Engineer: The target is a bacterial N-acetylmuramoyl-L-alanine amidase, or possibly one domain of it. The site spans helices, strands and loops, and the binder is a nanobody.

Target sequence: MRKITLIVIHCSANKAGSALRAADIDRYHRSLGWKCCGYHYVIPTDGTIEAGRPPEMTGAHCKDHNSHSIGICYIGGLDNDGKKPKDTRTEAQKAALRKLIEQLHQRYPKALIVGHHDLNRQKACPCFHVTAEYIDLQP

Starting nanobody: QLQLVESGGGLVQAGGSMRLSCAASGFIGDFLMGWHRQAPGKQRELVAKIFFEGTYYDDSVKGRFTISRDNTKNTVYLQMNSLKVEDTAVYYCAARRVLRGGDYDYWGQGTQVTVSS

Here is the predicted structure of the unmutated complex.
């Protein structure tokens, strides 16, 4: 069993309203030579919580932090033109993220909840302040 | 490894103010930092926590206490205003960092805050 000490939130870097789903991410990551989707969960714009890589497997979503983390990716993160980073979460995605993170917090009560940007300041991903939004669920 | 030392406690009259400091022996900018307190005969309870941009306060202190930190001084603060007798407790600084291979908590020794009526 992997010891989980981090929950990392990502965006897919797709424009608002993108119709991509976990299967599309999985296809893309396999095309790069990976075993499967690098994220453990994917949340499309309709707020469905879709499975990616099994939580028992080490992810491929965050350099130096894959072995001890769960990666969650919401579809979105770029404006309507696909040019600028933006918090594009639909209300359904916001609700789904909170529901999923609450469930993960119950299973991993000591895991810190961060955005990719909190671990790599060169990235805008996931385009919102994760540590502030989920401060009530931090250990 | 990481050492935390609280200071700034003491005796204060109800309605007064006090600032607690927690000096860390190393960098704390990526730690979840918190203040907890324990009154006689009670369980230790969370007072406030700070993690990057996020701050959180127990309902009993919201609006009266402010947590902050200065990463250049490796110090976390608790500004306590409008103090009440029920705020009397030993206050502890706590820290948690994500490290590969394990979770661990660091705690200070505590500083006594006594609020007199």
């Amino acid at each position: 069993m992997r010891k989980i000490t981090l929950i990392v939130i990502h965006c897919s870097a797709n424009k608002a309203g993108s119709a991509l789903r976990a299967a599309d991410i999985d296809r893309y990551h396999r095309s790069l030579g990976w075993k499967c989707c690098g994220y453990h969960y994917v949340i499309p714009t309709d707020g469905t919580i879709e499975a990616g890589r099994p939580p028992e497997m080490t992810g491929a979503h965050c350099k130096d932090h894959n072995s001890h983390s769960i990666g969650i990716c919401y579809i979105g993160g770029l404006d309507n033109d696909g040019k600028k980073p933006k918090d594009t979460r639909t209300e359904a995605q916001k609700a789904a993220l909170r529901k999923l993170i609450e469930q993960l917090h119950q299973r991993y009560p000591k895991a810190l909840i961060v955005g990719h940007h909190d671990l790599n300041r060169q990235k805008a991903c996931p385009c919102f302040h994760v540590t502030a939004e989920y401060i009530d669920l931090q250990p | 490894q990481l050492q935390l030392v609280e200071s700034g406690g003491g005796l204060v009259q109800a309605g007064g103010s006090m600032r607690l400091s927690c000096a860390a022996s190393g960098f704390i900018g990526d730690f979840l930092m918190g203040w907890h307190r324990q009154a006689p005969g009670k369980q230790r309870e969370l007072v406030a926590k700070i993690f990057f941009e996020g701050t959180y306060y127990d309902d009993s202190v919201k609006g009266r206490f402010t947590i902050s930190r200065d990463n250049t001084k490796n110090t976390v603060y608790l500004q306590m205003n409008s103090l009440k007798v029920e705020d009397t407790a030993v206050y502890y600084c706590a820290a948690r960092r994500v490290l590969r291979g394990g979770d661990y908590d660091y705690w200070g020794q505590g500083t006594q805050v006594t609020v007199s009526s």

Analyst: Every structure and outcome here is computed, not measured. Numbering is sequential along each chain, with no antibody scheme. At the start, the nanobody's CDR2 meets the target around Thr131 and Ile135, while all three CDR loops converge on the target's Leu112.

Engineer: Each candidate is compared with the baseline, the best design so far. What does F51Y do in CDR2?

Analyst: It ranks far worse. The binder's Phe51 rests against target Leu112, Val114, Thr131 and Gln138, with a backbone hydrogen bond to Thr131. Tyr51 touches only Thr131 and Ala132 as the pose shifts, and binder Leu32 leaves Leu112 and Gln138. The cost may come from that shift more than from the hydroxyl itself.

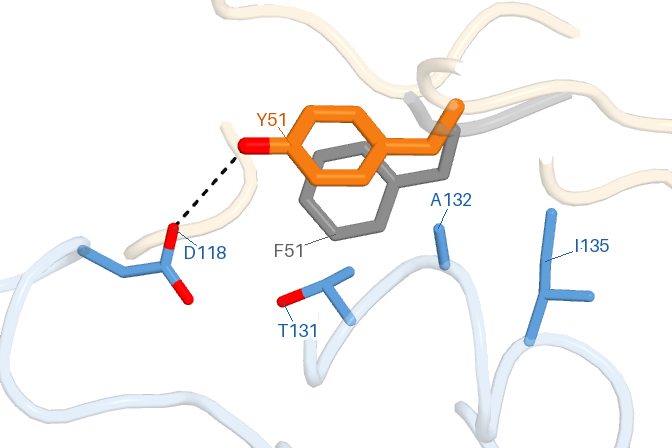
F51Y near target Thr131 and Ala132, with the old binder laid onto the new pose, the old side chain gray, the new orange and the target blue. The close-ups each come from a single predicted structure, whose polar contacts are dashed; the text goes by what most predictions agree on, which may be fewer bonds.

Engineer: And D103I, in CDR3?

Analyst: The ranking hardly moves, so the baseline stays. Binder Asp103 only grazes target Lys3, Thr5 and Lys110, whereas isoleucine packs against the latter two. Binder Arg96 also loses its close approach to the like-charged Lys110, without apparent benefit.

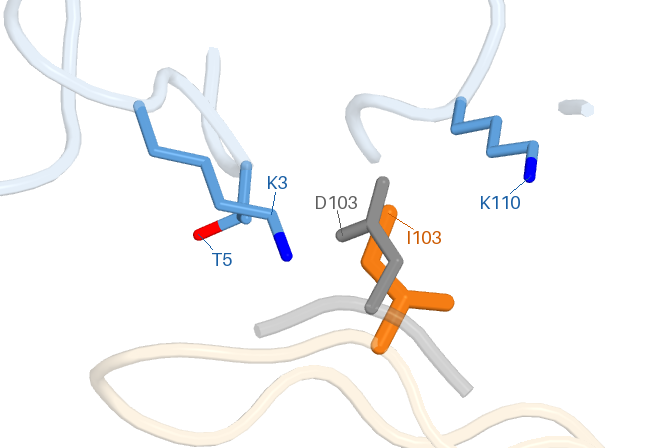
D103I beside target Lys3, Thr5 and Lys110.

Engineer: What about L32M in CDR1 with V98I in CDR3?

Analyst: That pair ranks worse and is dropped. Binder Met32 keeps target Leu112 and Pro139 but loses Gln138. Binder Ile98 keeps target Leu6 and Leu112 while trading Thr5 for Leu119. Both remain hydrophobic, which suggests that shape matters, though neither can be blamed alone.

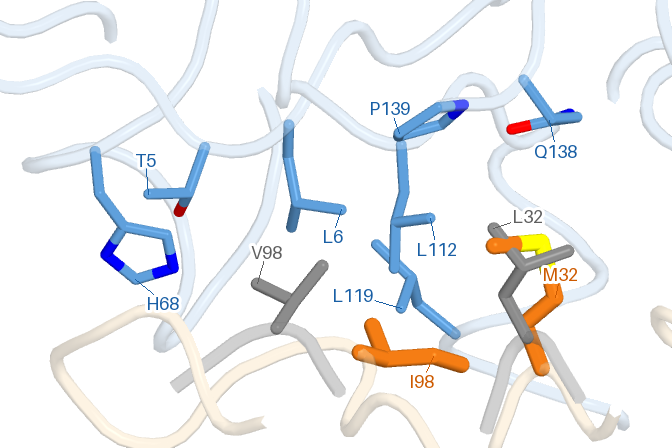
L32M and V98I among target Thr5, Leu6, Leu112, Leu119, Gln138 and Pro139.

Engineer: How do L99V and G102E fare in CDR3?

Analyst: They rank better and become part of the baseline. Binder position 99 has no lasting target contact before or after, and Glu102 gives up glycine's faint touch on target Thr5. The contacts don't explain the gain.

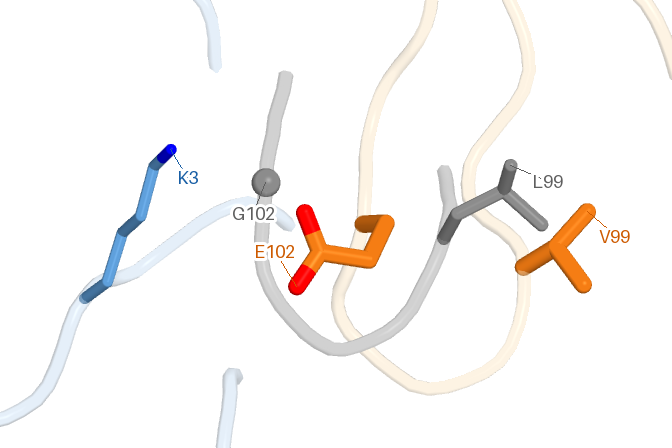
L99V and G102E, with target Lys3.

Engineer: What happens with G101L in the same loop?

Analyst: It is predicted to destabilize the complex, so glycine stays. Binder Gly101 merely brushes target Thr5 and His68, while leucine packs against His68 and makes a backbone hydrogen bond to target Lys3. Perhaps the loop needs glycine's flexibility more than those contacts.

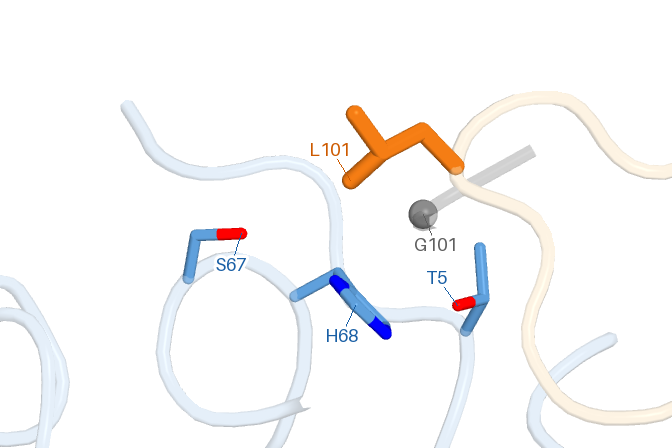
G101L near target Thr5, Ser67 and His68.

Engineer: Back in CDR2, what about F51Q?

Analyst: Glutamine ranks far worse and is rejected. The nanobody gets no reliable placement, so there are no new contacts to interpret. A flexible, polar amide is probably a poor substitute for a ring lying on the target's hydrophobic Leu112 and Val114.

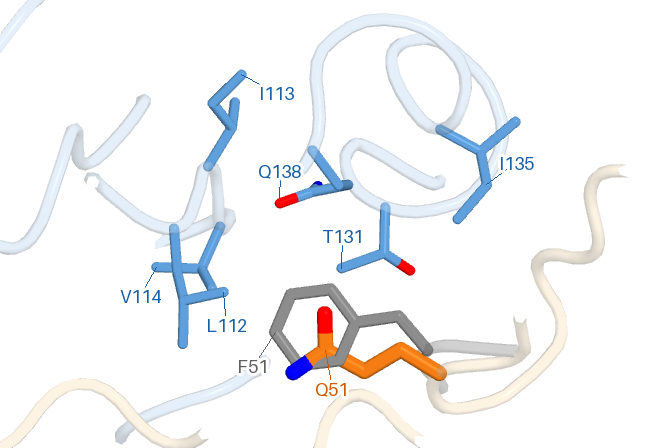
F51Q laid onto the earlier pose, near target Leu112, Val114, Thr131 and Gln138.

Engineer: How does D103I do on the present baseline?

Analyst: Here it ranks better and is kept. Binder Asp103 leans on target Thr5, and Ile103 reaches Lys110 as well. Nearby, binder Gly101 gains a backbone hydrogen bond to Thr5, and Glu102 forms a salt bridge with target Lys3. That glutamate is absent from the earlier D103I candidate, which may explain why the same change now helps.

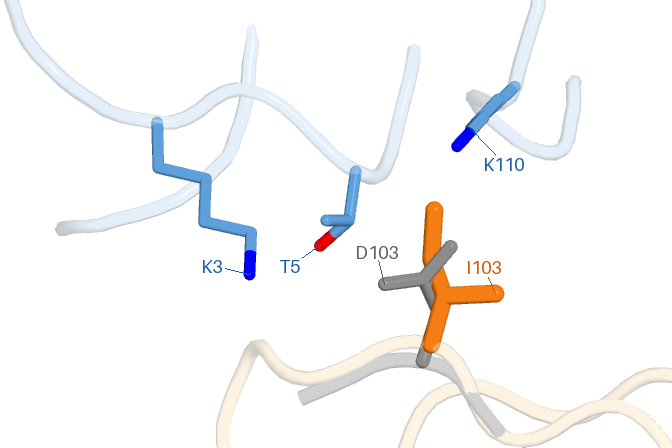
D103I with target Lys3, Thr5 and Lys110.

Engineer: Suppose G101N is paired with I103V.

Analyst: They rank level with the baseline, which stands. Binder Val103, being shorter, keeps target Thr5 but loses Lys110. Binder Asn101 lies against target Lys3, and the backbone hydrogen bond to Thr5 passes from position 101 to binder Arg100, which also meets target His68. Gains and losses seem to cancel.

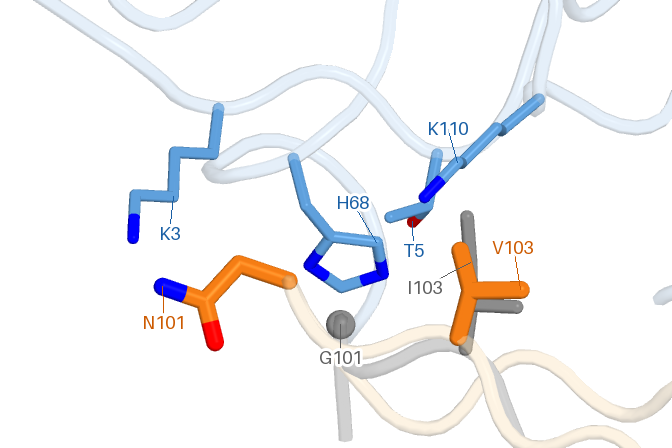
G101N and I103V near target Lys3, Thr5, His68 and Lys110.

Engineer: And F51K with V98L?

Analyst: Together they are predicted to destabilize the complex greatly, and neither is kept. The pose shifts, and binder Lys51 retains only Thr131 of the ring's target partners. Binder Leu98 touches target Leu112 and Leu119 but leaves Thr5 and Leu6, while binder Leu32 loses its usual contacts. A charge replacing the ring is a plausible cause, though it isn't isolated.

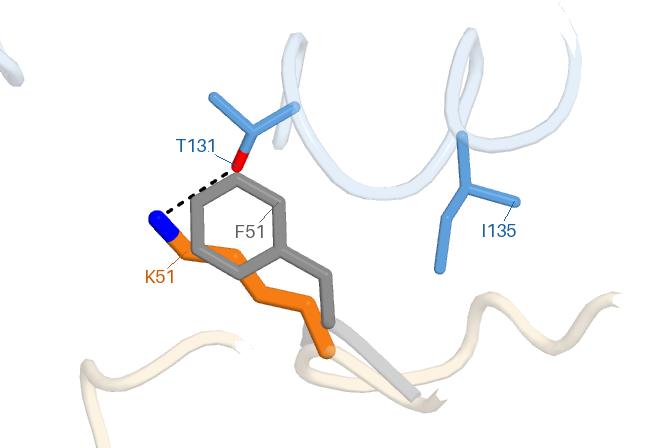
F51K near target Thr131 and Ile135, with the old binder laid onto the new pose.

Engineer: What comes of F31A in CDR1, plus Y104E and D105E in CDR3?

Analyst: This candidate ranks better and becomes the baseline. None of these positions holds a steady target contact, before or after. Elsewhere, binder Glu53 now hydrogen-bonds to target Thr131 through its backbone, and binder Arg96 loses a hydrogen bond to the backbone of target Lys110. Neither clearly explains the gain, and the credit belongs to the group.

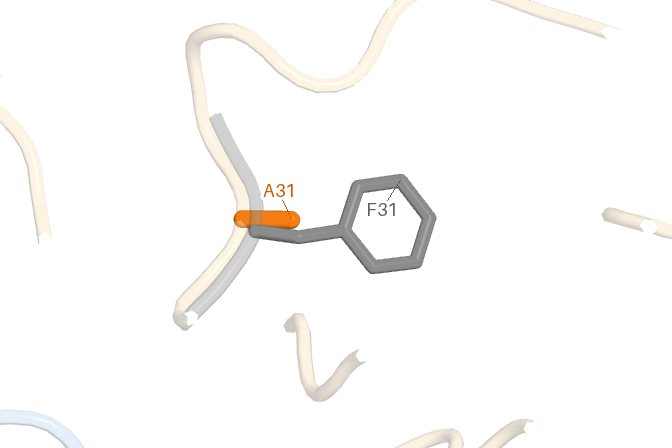
F31A, with no target residue close enough to draw.

Engineer: What does E102L do?

Analyst: It makes no real difference to the ranking, so glutamate remains. Binder Leu102 still rests on target Lys3 but cannot form the salt bridge, while binder Arg96 gains a hydrogen bond to the backbone of target Pro139. The bridge appears dispensable or easily compensated, which weakens it as the explanation for D103I.

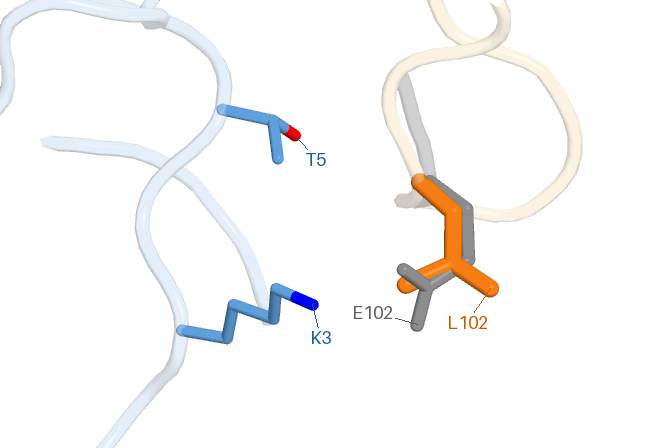
E102L beside target Lys3 and Thr5.

Engineer: How about K49N in CDR2 with R96V in CDR3?

Analyst: The result ranks worse and is set aside. Binder Lys49 packs against target Ile135 and hydrogen-bonds to the backbones of Ile135 and Gln138, and asparagine keeps none of this. Binder Arg96 lies along target Leu112 and Pro139, whereas valine scarcely reaches Leu112. Both replacements seem too short, though their costs can't be separated.

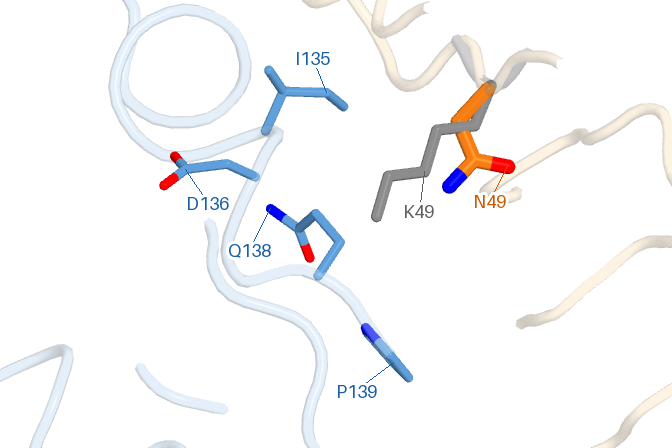
K49N near target Ile135, Asp136, Gln138 and Pro139.

Engineer: What if CDR2 takes G54M, T55F and Y56L together?

Analyst: It ranks far worse, leaving the baseline in place. Binder Met54 packs against target Ala132 and Ile135, which glycine only skims. Position 55 still hardly meets Ile135, and Leu56 keeps tyrosine's target partners, Ile135 and Asp136. However, binder Phe51 and Glu53 lose their backbone hydrogen bonds to target Thr131. The changes may distort the loop, outweighing any relief as Glu53 leaves the like-charged target Asp118.

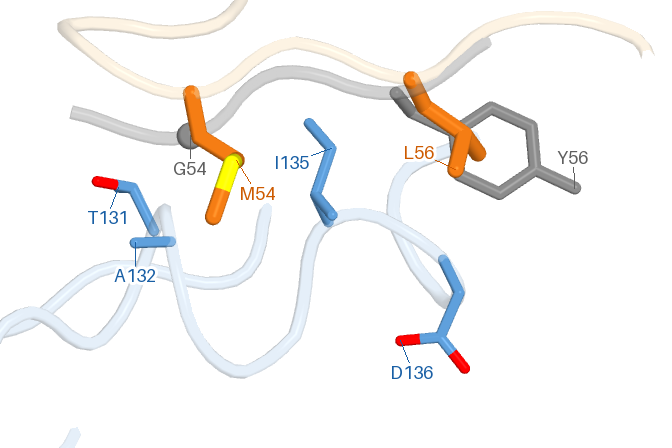
G54M and Y56L by target Thr131, Ala132, Ile135 and Asp136.

Engineer: And V98K alone?

Analyst: A large destabilization is predicted, so valine stays. Binder Lys98 keeps target Thr5 and Leu6 but loses Leu112, which binder Ile103 now touches. Binder Gly101 also loses its backbone hydrogen bond to Thr5. A long, charged side chain probably suits this leucine-lined spot poorly.

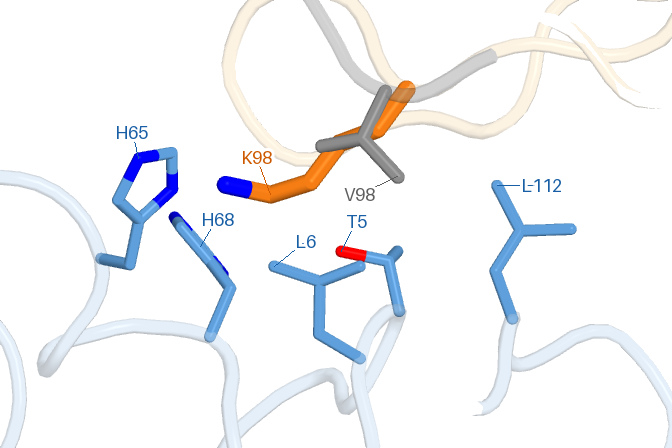
V98K among target Thr5, Leu6, His65, His68 and Leu112.

Engineer: Where does the combination of V98I, E102L and I103D land?

Analyst: It ranks worse and isn't adopted. Binder Ile98 keeps valine's partners, but Leu102 loses hold of target Lys3, and Asp103 only brushes target Thr5 and Lys110, where isoleucine sits firmly on Thr5. Since E102L alone is neutral, suspicion falls on the other changes or on the combination.

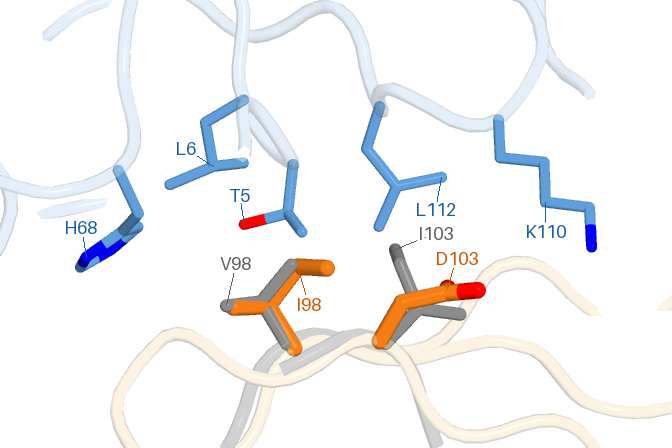
V98I and I103D near target Thr5, Leu6, Lys110 and Leu112.

Engineer: What does F51Y do on this baseline?

Analyst: This time it ranks about the same, and phenylalanine is retained. Binder Tyr51 preserves the packing with target Leu112, Val114, Thr131 and Gln138, and the backbone hydrogen bond. Binder Glu53 loses its own backbone bond to Thr131, while Ile103 gains contact with Leu112. The hydroxyl seems tolerable when the pose holds, perhaps helped by the changes carried forward.

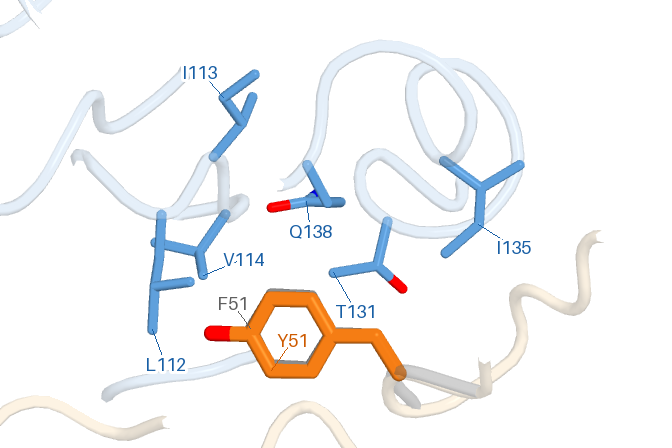
F51Y among target Leu112, Val114, Thr131 and Gln138.

Engineer: And Y56R with R96K?

Analyst: They roughly tie with the baseline and aren't carried forward. Binder Arg56 covers target Ile135 and Asp136 as tyrosine does, plausibly because its carbon chain suits the first and its charge the second. Binder Lys96 exchanges arginine's packing against target Leu112 and Pro139 for a hydrogen bond to the Pro139 backbone.

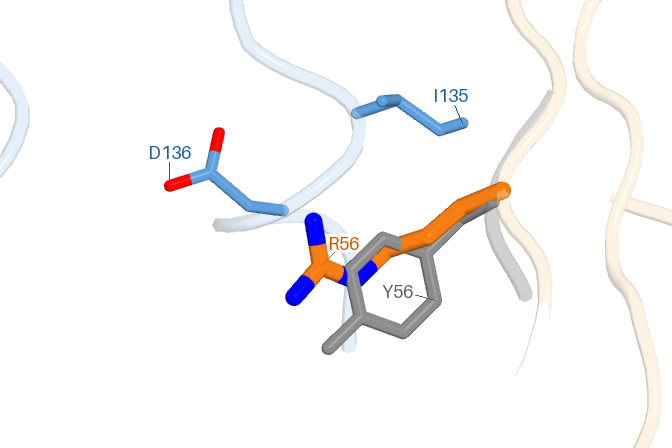
Y56R beside target Ile135 and Asp136.

Engineer: What about F51K, F52Y and G101L together?

Analyst: That candidate ranks far worse, and its pose is different. Binder Lys51 abandons the ring's site for target Ile135 and Asp136, close to the like charge of the target's Arg98. Binder Tyr52 loses phenylalanine's contacts with target Asp118 and Thr131, and position 101 moves from target Thr5 to Leu112, Asp118 and Leu119. This fits a need for a ring at 51, though the other changes may contribute.

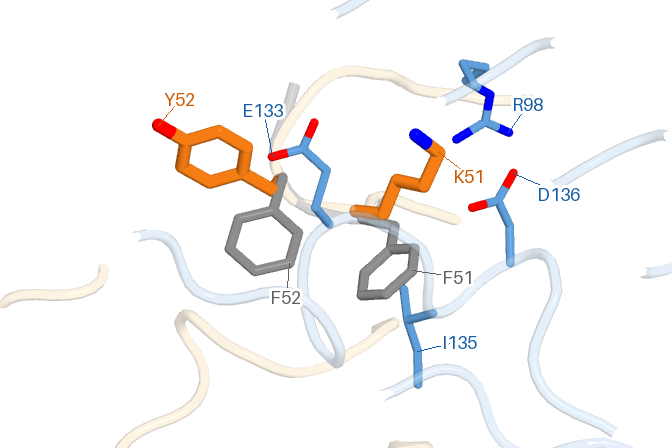
F51K and F52Y near target Arg98, Glu133, Ile135 and Asp136, with the old binder laid onto the new pose.

Engineer: Which design is best overall?

Analyst: The one carrying F31A, L99V, G102E, D103I, Y104E and D105E. It ranks far better than the start, and its interface is predicted with confidence.

Final sequence: QLQLVESGGGLVQAGGSMRLSCAASGFIGDALMGWHRQAPGKQRELVAKIFFEGTYYDDSVKGRFTISRDNTKNTVYLQMNSLKVEDTAVYYCAARRVVRGEIEEYWGQGTQVTVSS

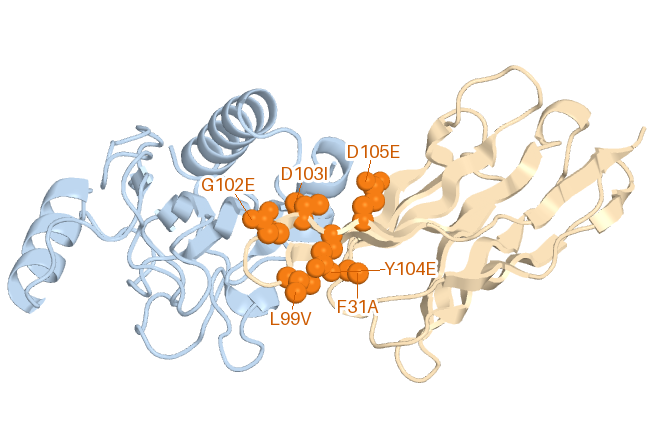
The whole final complex, with the target pale blue, the binder pale orange and side chains that differ from the start as orange spheres.

Engineer: So what does this target want from a binder?

Analyst: The predictions favor an aromatic ring at binder position 51, over target Leu112 and Val114. Phenylalanine is the dependable choice, while tyrosine depends on context. They also favor a compact hydrophobic valine at 98, against target Thr5, Leu6 and Leu112. Binder Leu32 and Phe52 supply the surrounding packing, though neither is varied alone.

Long, basic side chains appear preferred at binder positions 49 and 96, reaching the target between Ile135 and Pro139. Position 56 takes tyrosine, or arginine alongside Lys96. Isoleucine at 103, against target Thr5, helps once binder Val99 and Glu102 are present, and positions without direct contacts can matter too.

The predictions disfavor glutamine or lysine at 51, lysine at 98, leucine at 101, shortening 49 and 96 together, and remodelling 54 to 56 in a way that costs CDR2 its backbone hydrogen bonds to the target's Thr131.